Client: A lone cysteine sits among the helical residues at the site in question, on a cytochrome c5 family protein. The partner is a minibinder of 72 residues.

The target sequence is: MKKANLARHRSRLPLAALLLGLFPLVSHAADRSGKEVVDTVCIACHGPGKDGAPKIGDIDAWKPRLQNGVAPLVNSAIGGHKGMPARGGMASLSDAEIRAAVNCMVGQTAGAAVKQH

The starting binder is: SKEMIEFLLELGVQLFVRVLKKHDLKDPKVSKALRKLGKMFNEVKSSEDPEELAKEFKAYLKELEKKFLPNQ

Here is the predicted structure of the unmutated complex.
């Protein structure tokens, strides 16, 4: 009895969530902004420079990594490498979200670095 | 739209990297132009209603490319 009720409960639960989520979750919820991704995922390592991560704003750290453009950085972030987990450690991030996040970090670094003559 | 803004921000980063690789930051013409690029980038990125800022940014990207990357 209780086990069957649990199965029916789960079926009703998705229907209730569907009614509540009809509205804002369909606004291309697949892609968060680069700023949102940086502020919620990337900043933990790239803010303080944890484990050798290039700090946002530290052009000297970013410049050698930019030698072949932004695309290799995006690909490396997607696949991961020693010291940086795949997708910054959040598997639910899309490739587009990671590209936007990398672009955001590089752009913030550009603005900060150029301020220092 | 949101997708257009993200595309323009991406173009801005690509342009910054191209100028950084081809030119010397010690040149005050270069550093001044890139400083303005970074300022406009941050204004577009942080604005809740960025469409007018994005138009200005797009126009500036065209100027920057023409001035500093004429063969590309």

How is each change to the binder judged?

Consultant: Structures and outcomes alike come from a computed assessment of the interface, with nothing measured in a lab. Each variant is compared with the template, meaning the best design so far. The starting binder has no reliable placement on the target.

Client: What does N42K, in the binder's second helix, do?

Consultant: The prediction is essentially unchanged. A neutral amide gives way to a longer, positive side chain, but neither version settles on the target, so there are no contacts to compare. The template stays.

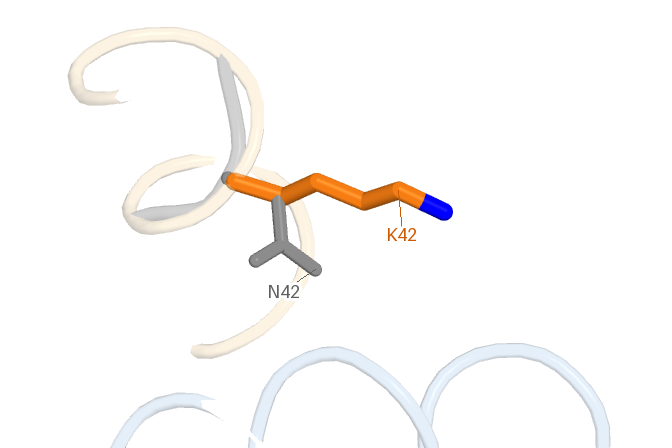
N42K with the old binder laid onto the new pose and no target residue near enough to draw; close-ups show the old side chain in gray, the new in orange and target residues in blue. Here and below, any dashes link polar atoms that lie close in one sampled model; the description keeps to bonds found in a majority of the models.

Client: And E3K, near the start of the first helix?

Consultant: Neither a gain nor a loss is predicted. Reversing this charge leaves the binder's placement just as uncertain, and E3 is kept.

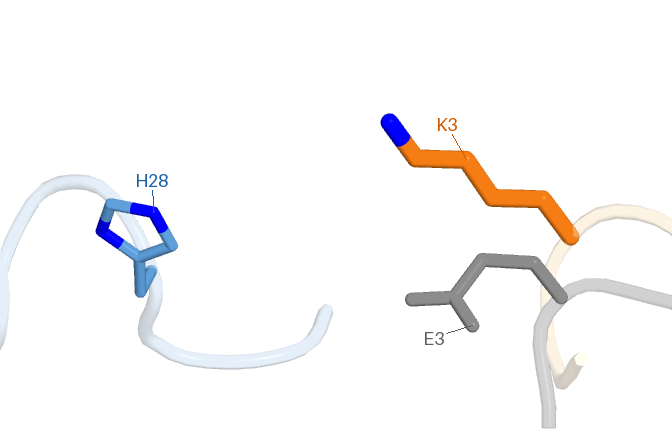
E3K, shown with target H28.

Client: How about E6Y, one turn further along?

Consultant: That is a predicted loss. A bulky aromatic ring replaces a carboxylate, but with neither design reliably docked, contacts cannot explain the result. E6 stays.

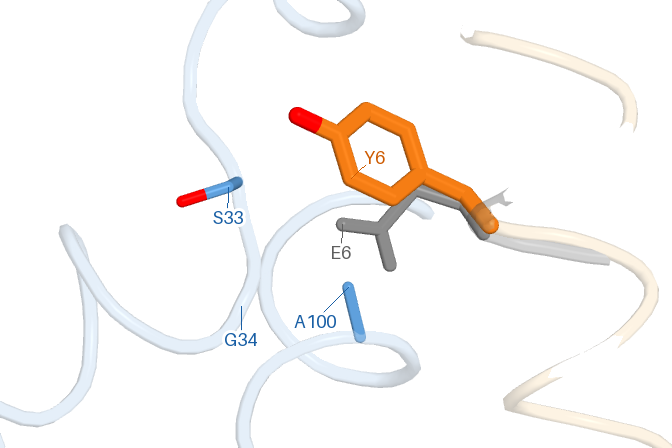
E6Y, with target S33, G34 and A100.

Client: What happens with L34R, in the second helix?

Consultant: It brings a predicted gain. The binder now takes a definite position, with its R34 hydrogen bonding to the backbone of target A110. Arginine has the reach and the donor groups to engage a backbone carbonyl, which leucine cannot do, so it plausibly anchors the helix. This variant becomes the template.

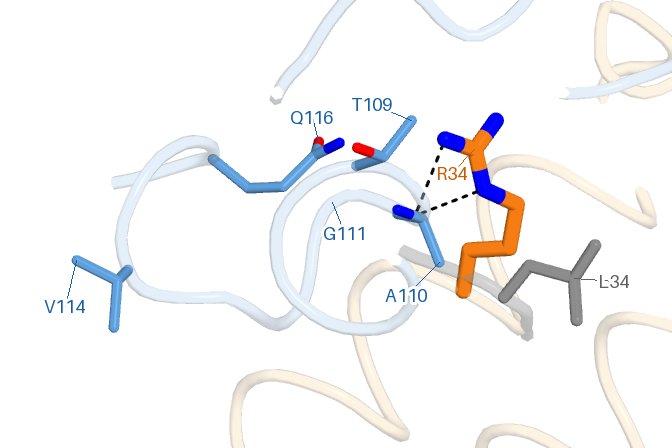
L34R, with target T109, A110, G111, V114 and Q116.

Client: Suppose the first helix takes E10Q.

Consultant: A large loss is predicted. In the template, binder E10 forms a salt bridge with target R99 and rests against target N103; with glutamine, the docking becomes uncertain. The two side chains are nearly the same size, which points to the negative charge as the feature that matters. E10 is retained.

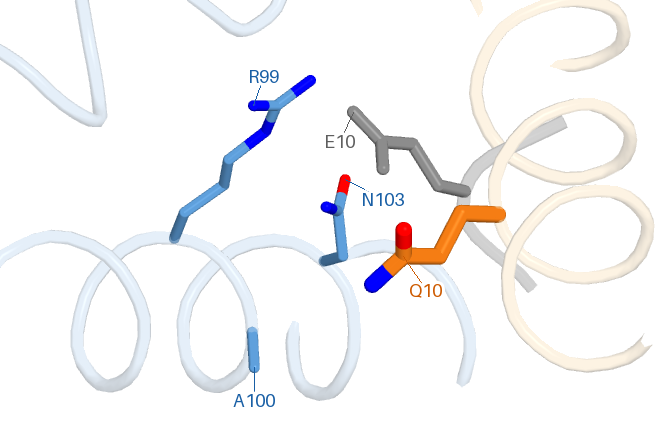
E10Q laid onto the earlier design's pose, with target R99, A100 and N103.

Client: What about L20K/R34N, a change in each of those helices?

Consultant: Together they give a large predicted loss, and no dependable binding position remains. Binder L20 lies against target K63 and L66, so a lysine there would put a positive charge beside another lysine and a hydrophobic residue. Asparagine at binder position 34 is probably too short to reach the backbone of target A110. Either change could be responsible, and neither is kept.

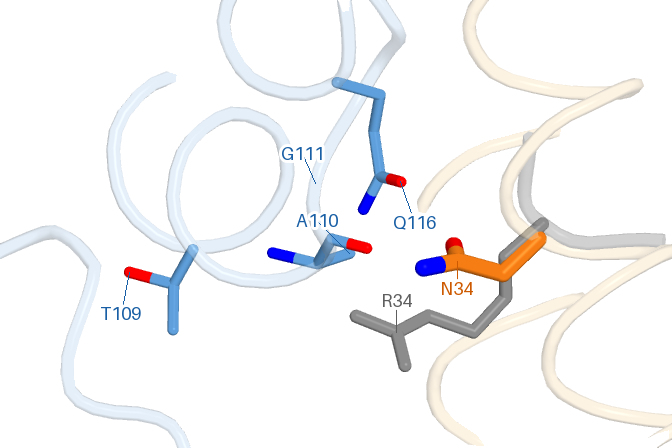
R34N, with the variant laid onto the earlier design's pose beside target T109, A110, G111 and Q116.

Client: How does M4Q/N42K fare?

Consultant: This pair is a large predicted loss too. Binder M4, early in the first helix, has no consistent contact with the target, and binder N42 only grazes target A113 and V114. Such marginal contacts do not explain why the variant loses its placement. The template still carries only L34R.

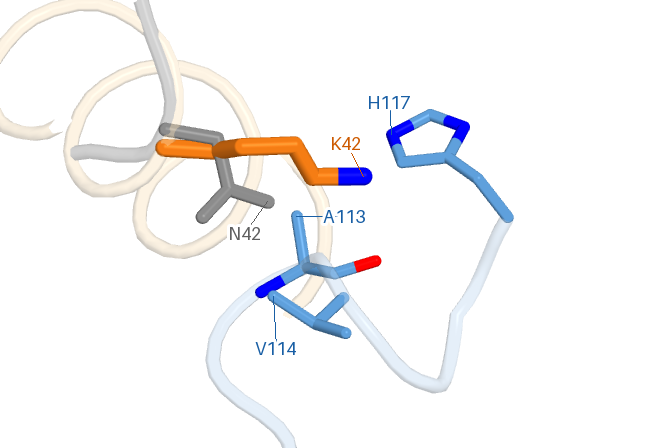
N42K, with the variant laid onto the earlier design's pose beside target A113, V114 and H117.

Client: And K21N, toward the end of the first helix?

Consultant: The prediction shows a large loss. Binder K21 leans on target Q67, whereas the asparagine variant has no clear position. Lysine offers a long stretch of methylene groups to pack with, and a short amide may simply fail to span the gap. K21 stays.

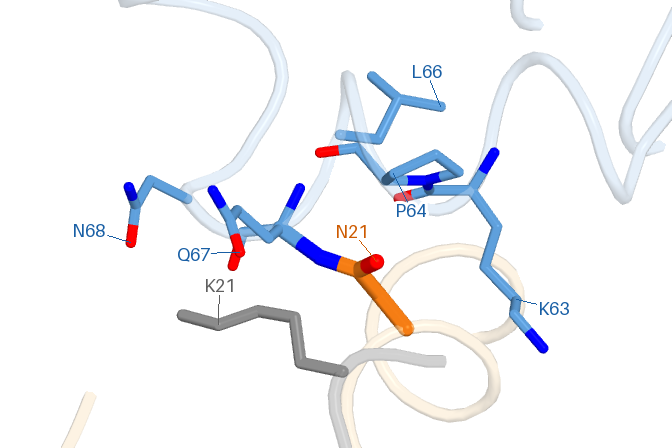
K21N, with target K63, P64, L66, Q67 and N68.

Client: What does M4Q do by itself?

Consultant: It gives a predicted gain and joins L34R in the template. Neither methionine nor glutamine holds a contact with the target here, but the binder shifts. Its R34 picks up packing against target I59 and a hydrogen bond to the backbone of A112, and its F41 meets target C104, while its L9 leaves target N103.

The new contacts may account for the gain, though they do not show how position 4 causes the shift. The contrast with M4Q/N42K suggests that lysine at binder position 42 is unfavorable in this background.

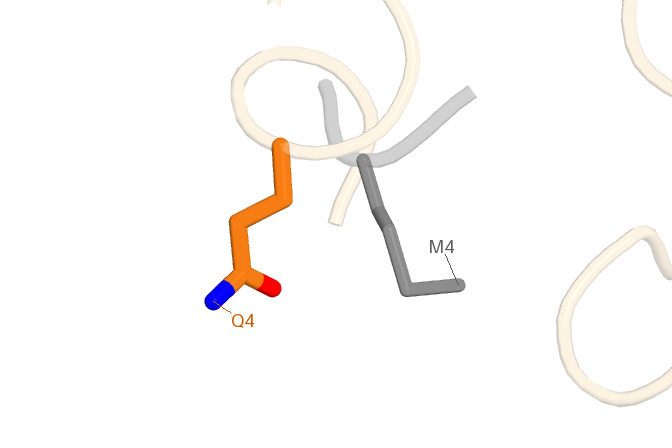
M4Q, with no target residue close enough to draw.

Client: What if R34L now restores the original leucine?

Consultant: The result is a large predicted loss. Binder R34 touches target I59 and hydrogen bonds to the backbone of A110 and A112, and without it the docking is unresolved. Leucine might pack against isoleucine, but its side chain cannot make those bonds, which supports the idea of a polar anchor. R34 remains.

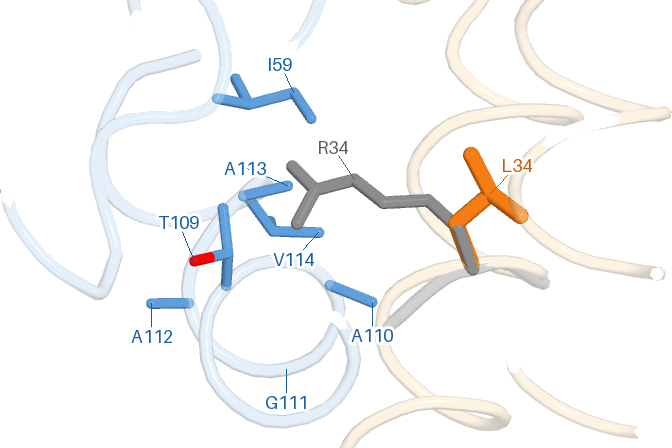
R34L, with target I59 and the stretch from T109 to V114.

Client: How about L25R/N42Y?

Consultant: A large loss is predicted for the pair, so both are dropped. Binder L25, in the loop between the first two helices, sits against target I59, while binder N42 just brushes target Q108. The variant has no trustworthy placement. Putting a charge into a hydrophobic contact is a plausible cause, but the bulk of tyrosine could also contribute.

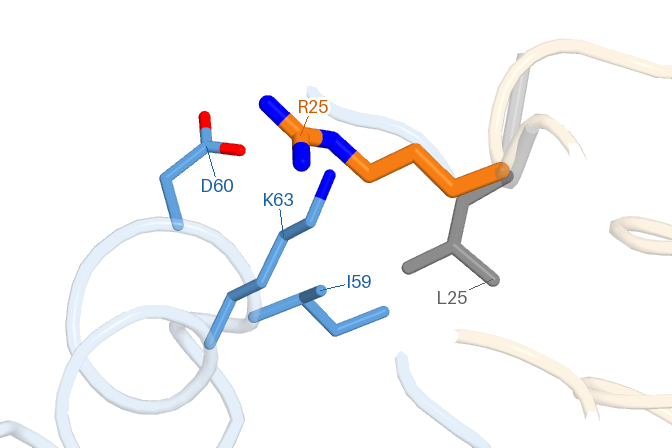
L25R, with the variant laid onto the earlier design's pose beside target I59, D60 and K63.

Client: What comes of V13L, in the middle of the first helix?

Consultant: It produces a large predicted loss. Binder V13 nestles against target N103 and V106, and the leucine variant fails to settle. Both side chains are hydrophobic, so the likely issue is shape, with leucine projecting too far where the helices approach closely. V13 is kept.

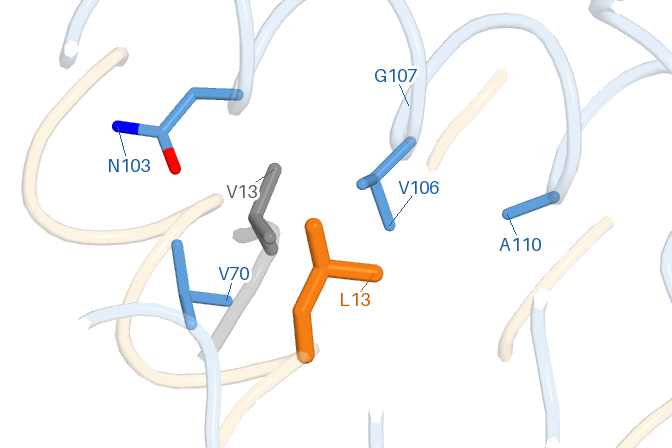
V13L, with target V70, N103, V106, G107 and A110.

Client: And F16L, a turn along the same helix?

Consultant: Here too the predicted loss is large. The ring of binder F16 covers target V106 and A110, while leucine leaves the complex poorly defined. Those small nonpolar residues probably need a broad partner to fill the space over them. The template keeps F16.

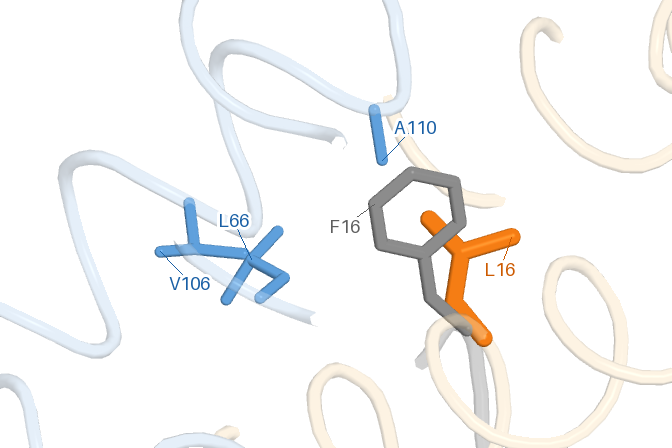
F16L laid onto the earlier design's pose, with target L66, V106 and A110.

Client: What is the outcome for K21Q?

Consultant: A large predicted loss. In this template, binder K21 both packs against target Q67 and hydrogen bonds to its backbone; the glutamine variant has no secure position. Glutamine is longer than asparagine, yet both are shorter than lysine and uncharged, so reach, charge or both may matter. K21 stays.

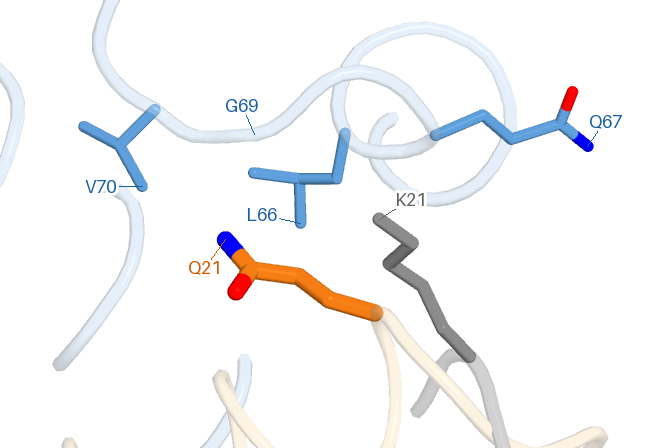
K21Q, with target L66, Q67, G69 and V70.

Client: How does V13M compare with the template?

Consultant: It comes out as a large predicted loss and is discarded. The fit of binder V13 against target N103 and V106 gives way to an uncertain docking. Flexible methionine and branched leucine both lose here, which strengthens the inference that there is room only for a compact side chain.

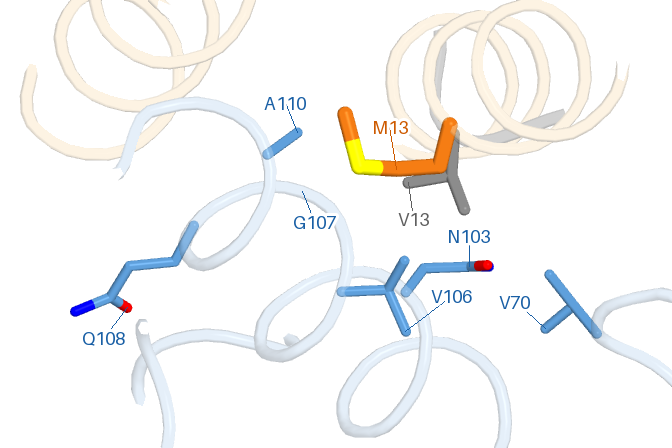
V13M laid onto the earlier design's pose, with target V70, N103, V106, G107, Q108 and A110.

Client: And L20M, further along that helix?

Consultant: A gain is predicted, and M20 enters the template. Since the binder's shift, its L20 contacts only target K63, whereas methionine reaches both K63 and L66. Its longer, unbranched chain can presumably lie along the hydrocarbon part of the lysine and still meet the leucine, without the charge that L20K introduces.

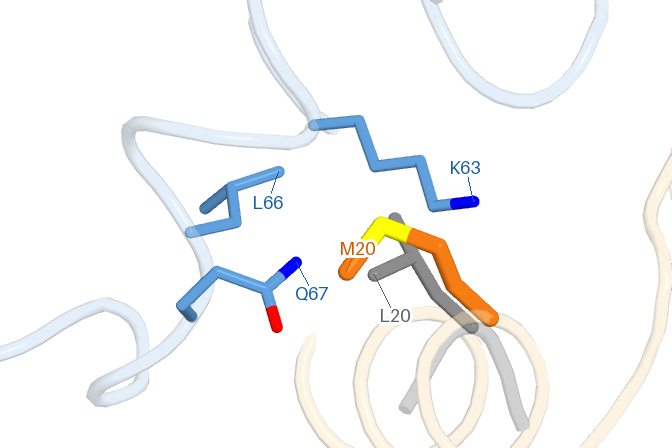
L20M, with target K63, L66 and Q67.

Client: What about N42K/K45I, both in the second helix?

Consultant: The pair yields a predicted gain and is carried forward. Where binder N42 only skims target Q108, K42 packs against it. Binder K45 contacts target K35 and C104, while I45 contacts K35 and Q108. Elsewhere, binder L25 gains target K63, binder K26 gains target V114, and binder F41 gains target Q108.

Isoleucine may relieve repulsion from target K35 while supplying nonpolar surface. Still, K45I never appears alone, and N42K is neutral or unfavorable in earlier backgrounds, so the credit belongs to the pair.

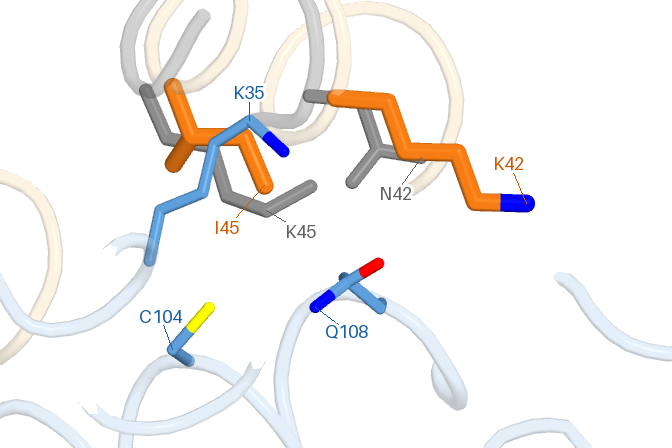
N42K/K45I, with target K35, C104 and Q108.

Client: Which design is best overall?

Consultant: The one carrying M4Q/L20M/L34R/N42K/K45I, a large predicted gain over the start, with a confidently modelled interface. Its sequence is: SKEQIEFLLELGVQLFVRVMKKHDLKDPKVSKARRKLGKMFKEVISSEDPEELAKEFKAYLKELEKKFLPNQ

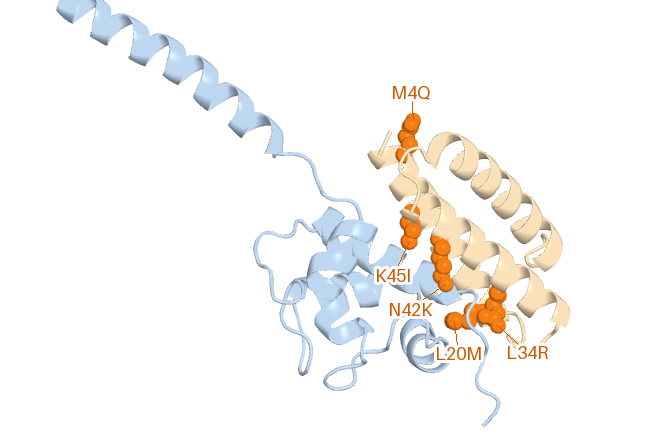
The whole final complex, with the target in pale blue, the binder in pale orange and side chains that differ from the start as orange spheres.

Client: So what does this target want from a binder?

Consultant: The predictions favor a first helix with a nonpolar middle and charged ends. In the middle, compact V13 fits against target N103 and V106, aromatic F16 covers target I59, V106 and A110, V17 meets target L66, and flexible M20 spans target K63 and L66. At one end, acidic E10 pairs with target R99 and E6 hydrogen bonds to the backbone of target G34. At the other, long, positive K21 reaches the backbone of target Q67.

In the binder's loop, hydrophobic L25 lies against target I59, K63 and V114, with K26 also touching V114. In the second helix, the predictions favor arginine at 34, bonding to the backbone of target A110 and A112. Binder F41, K42 and I45 gather around target Q108, with the ring also covering target C104 and G107. Glutamine is favored at binder position 4 despite making no lasting contact.

They disfavor tyrosine at binder position 6, neutralizing 10, enlarging 13, trading the ring at 16 for leucine, shorter amides at 21 and leucine at 34. Positive charges at 20 and 25 look risky, though that evidence comes only from paired changes, and lysine at 42 shows a predicted gain only alongside isoleucine at 45.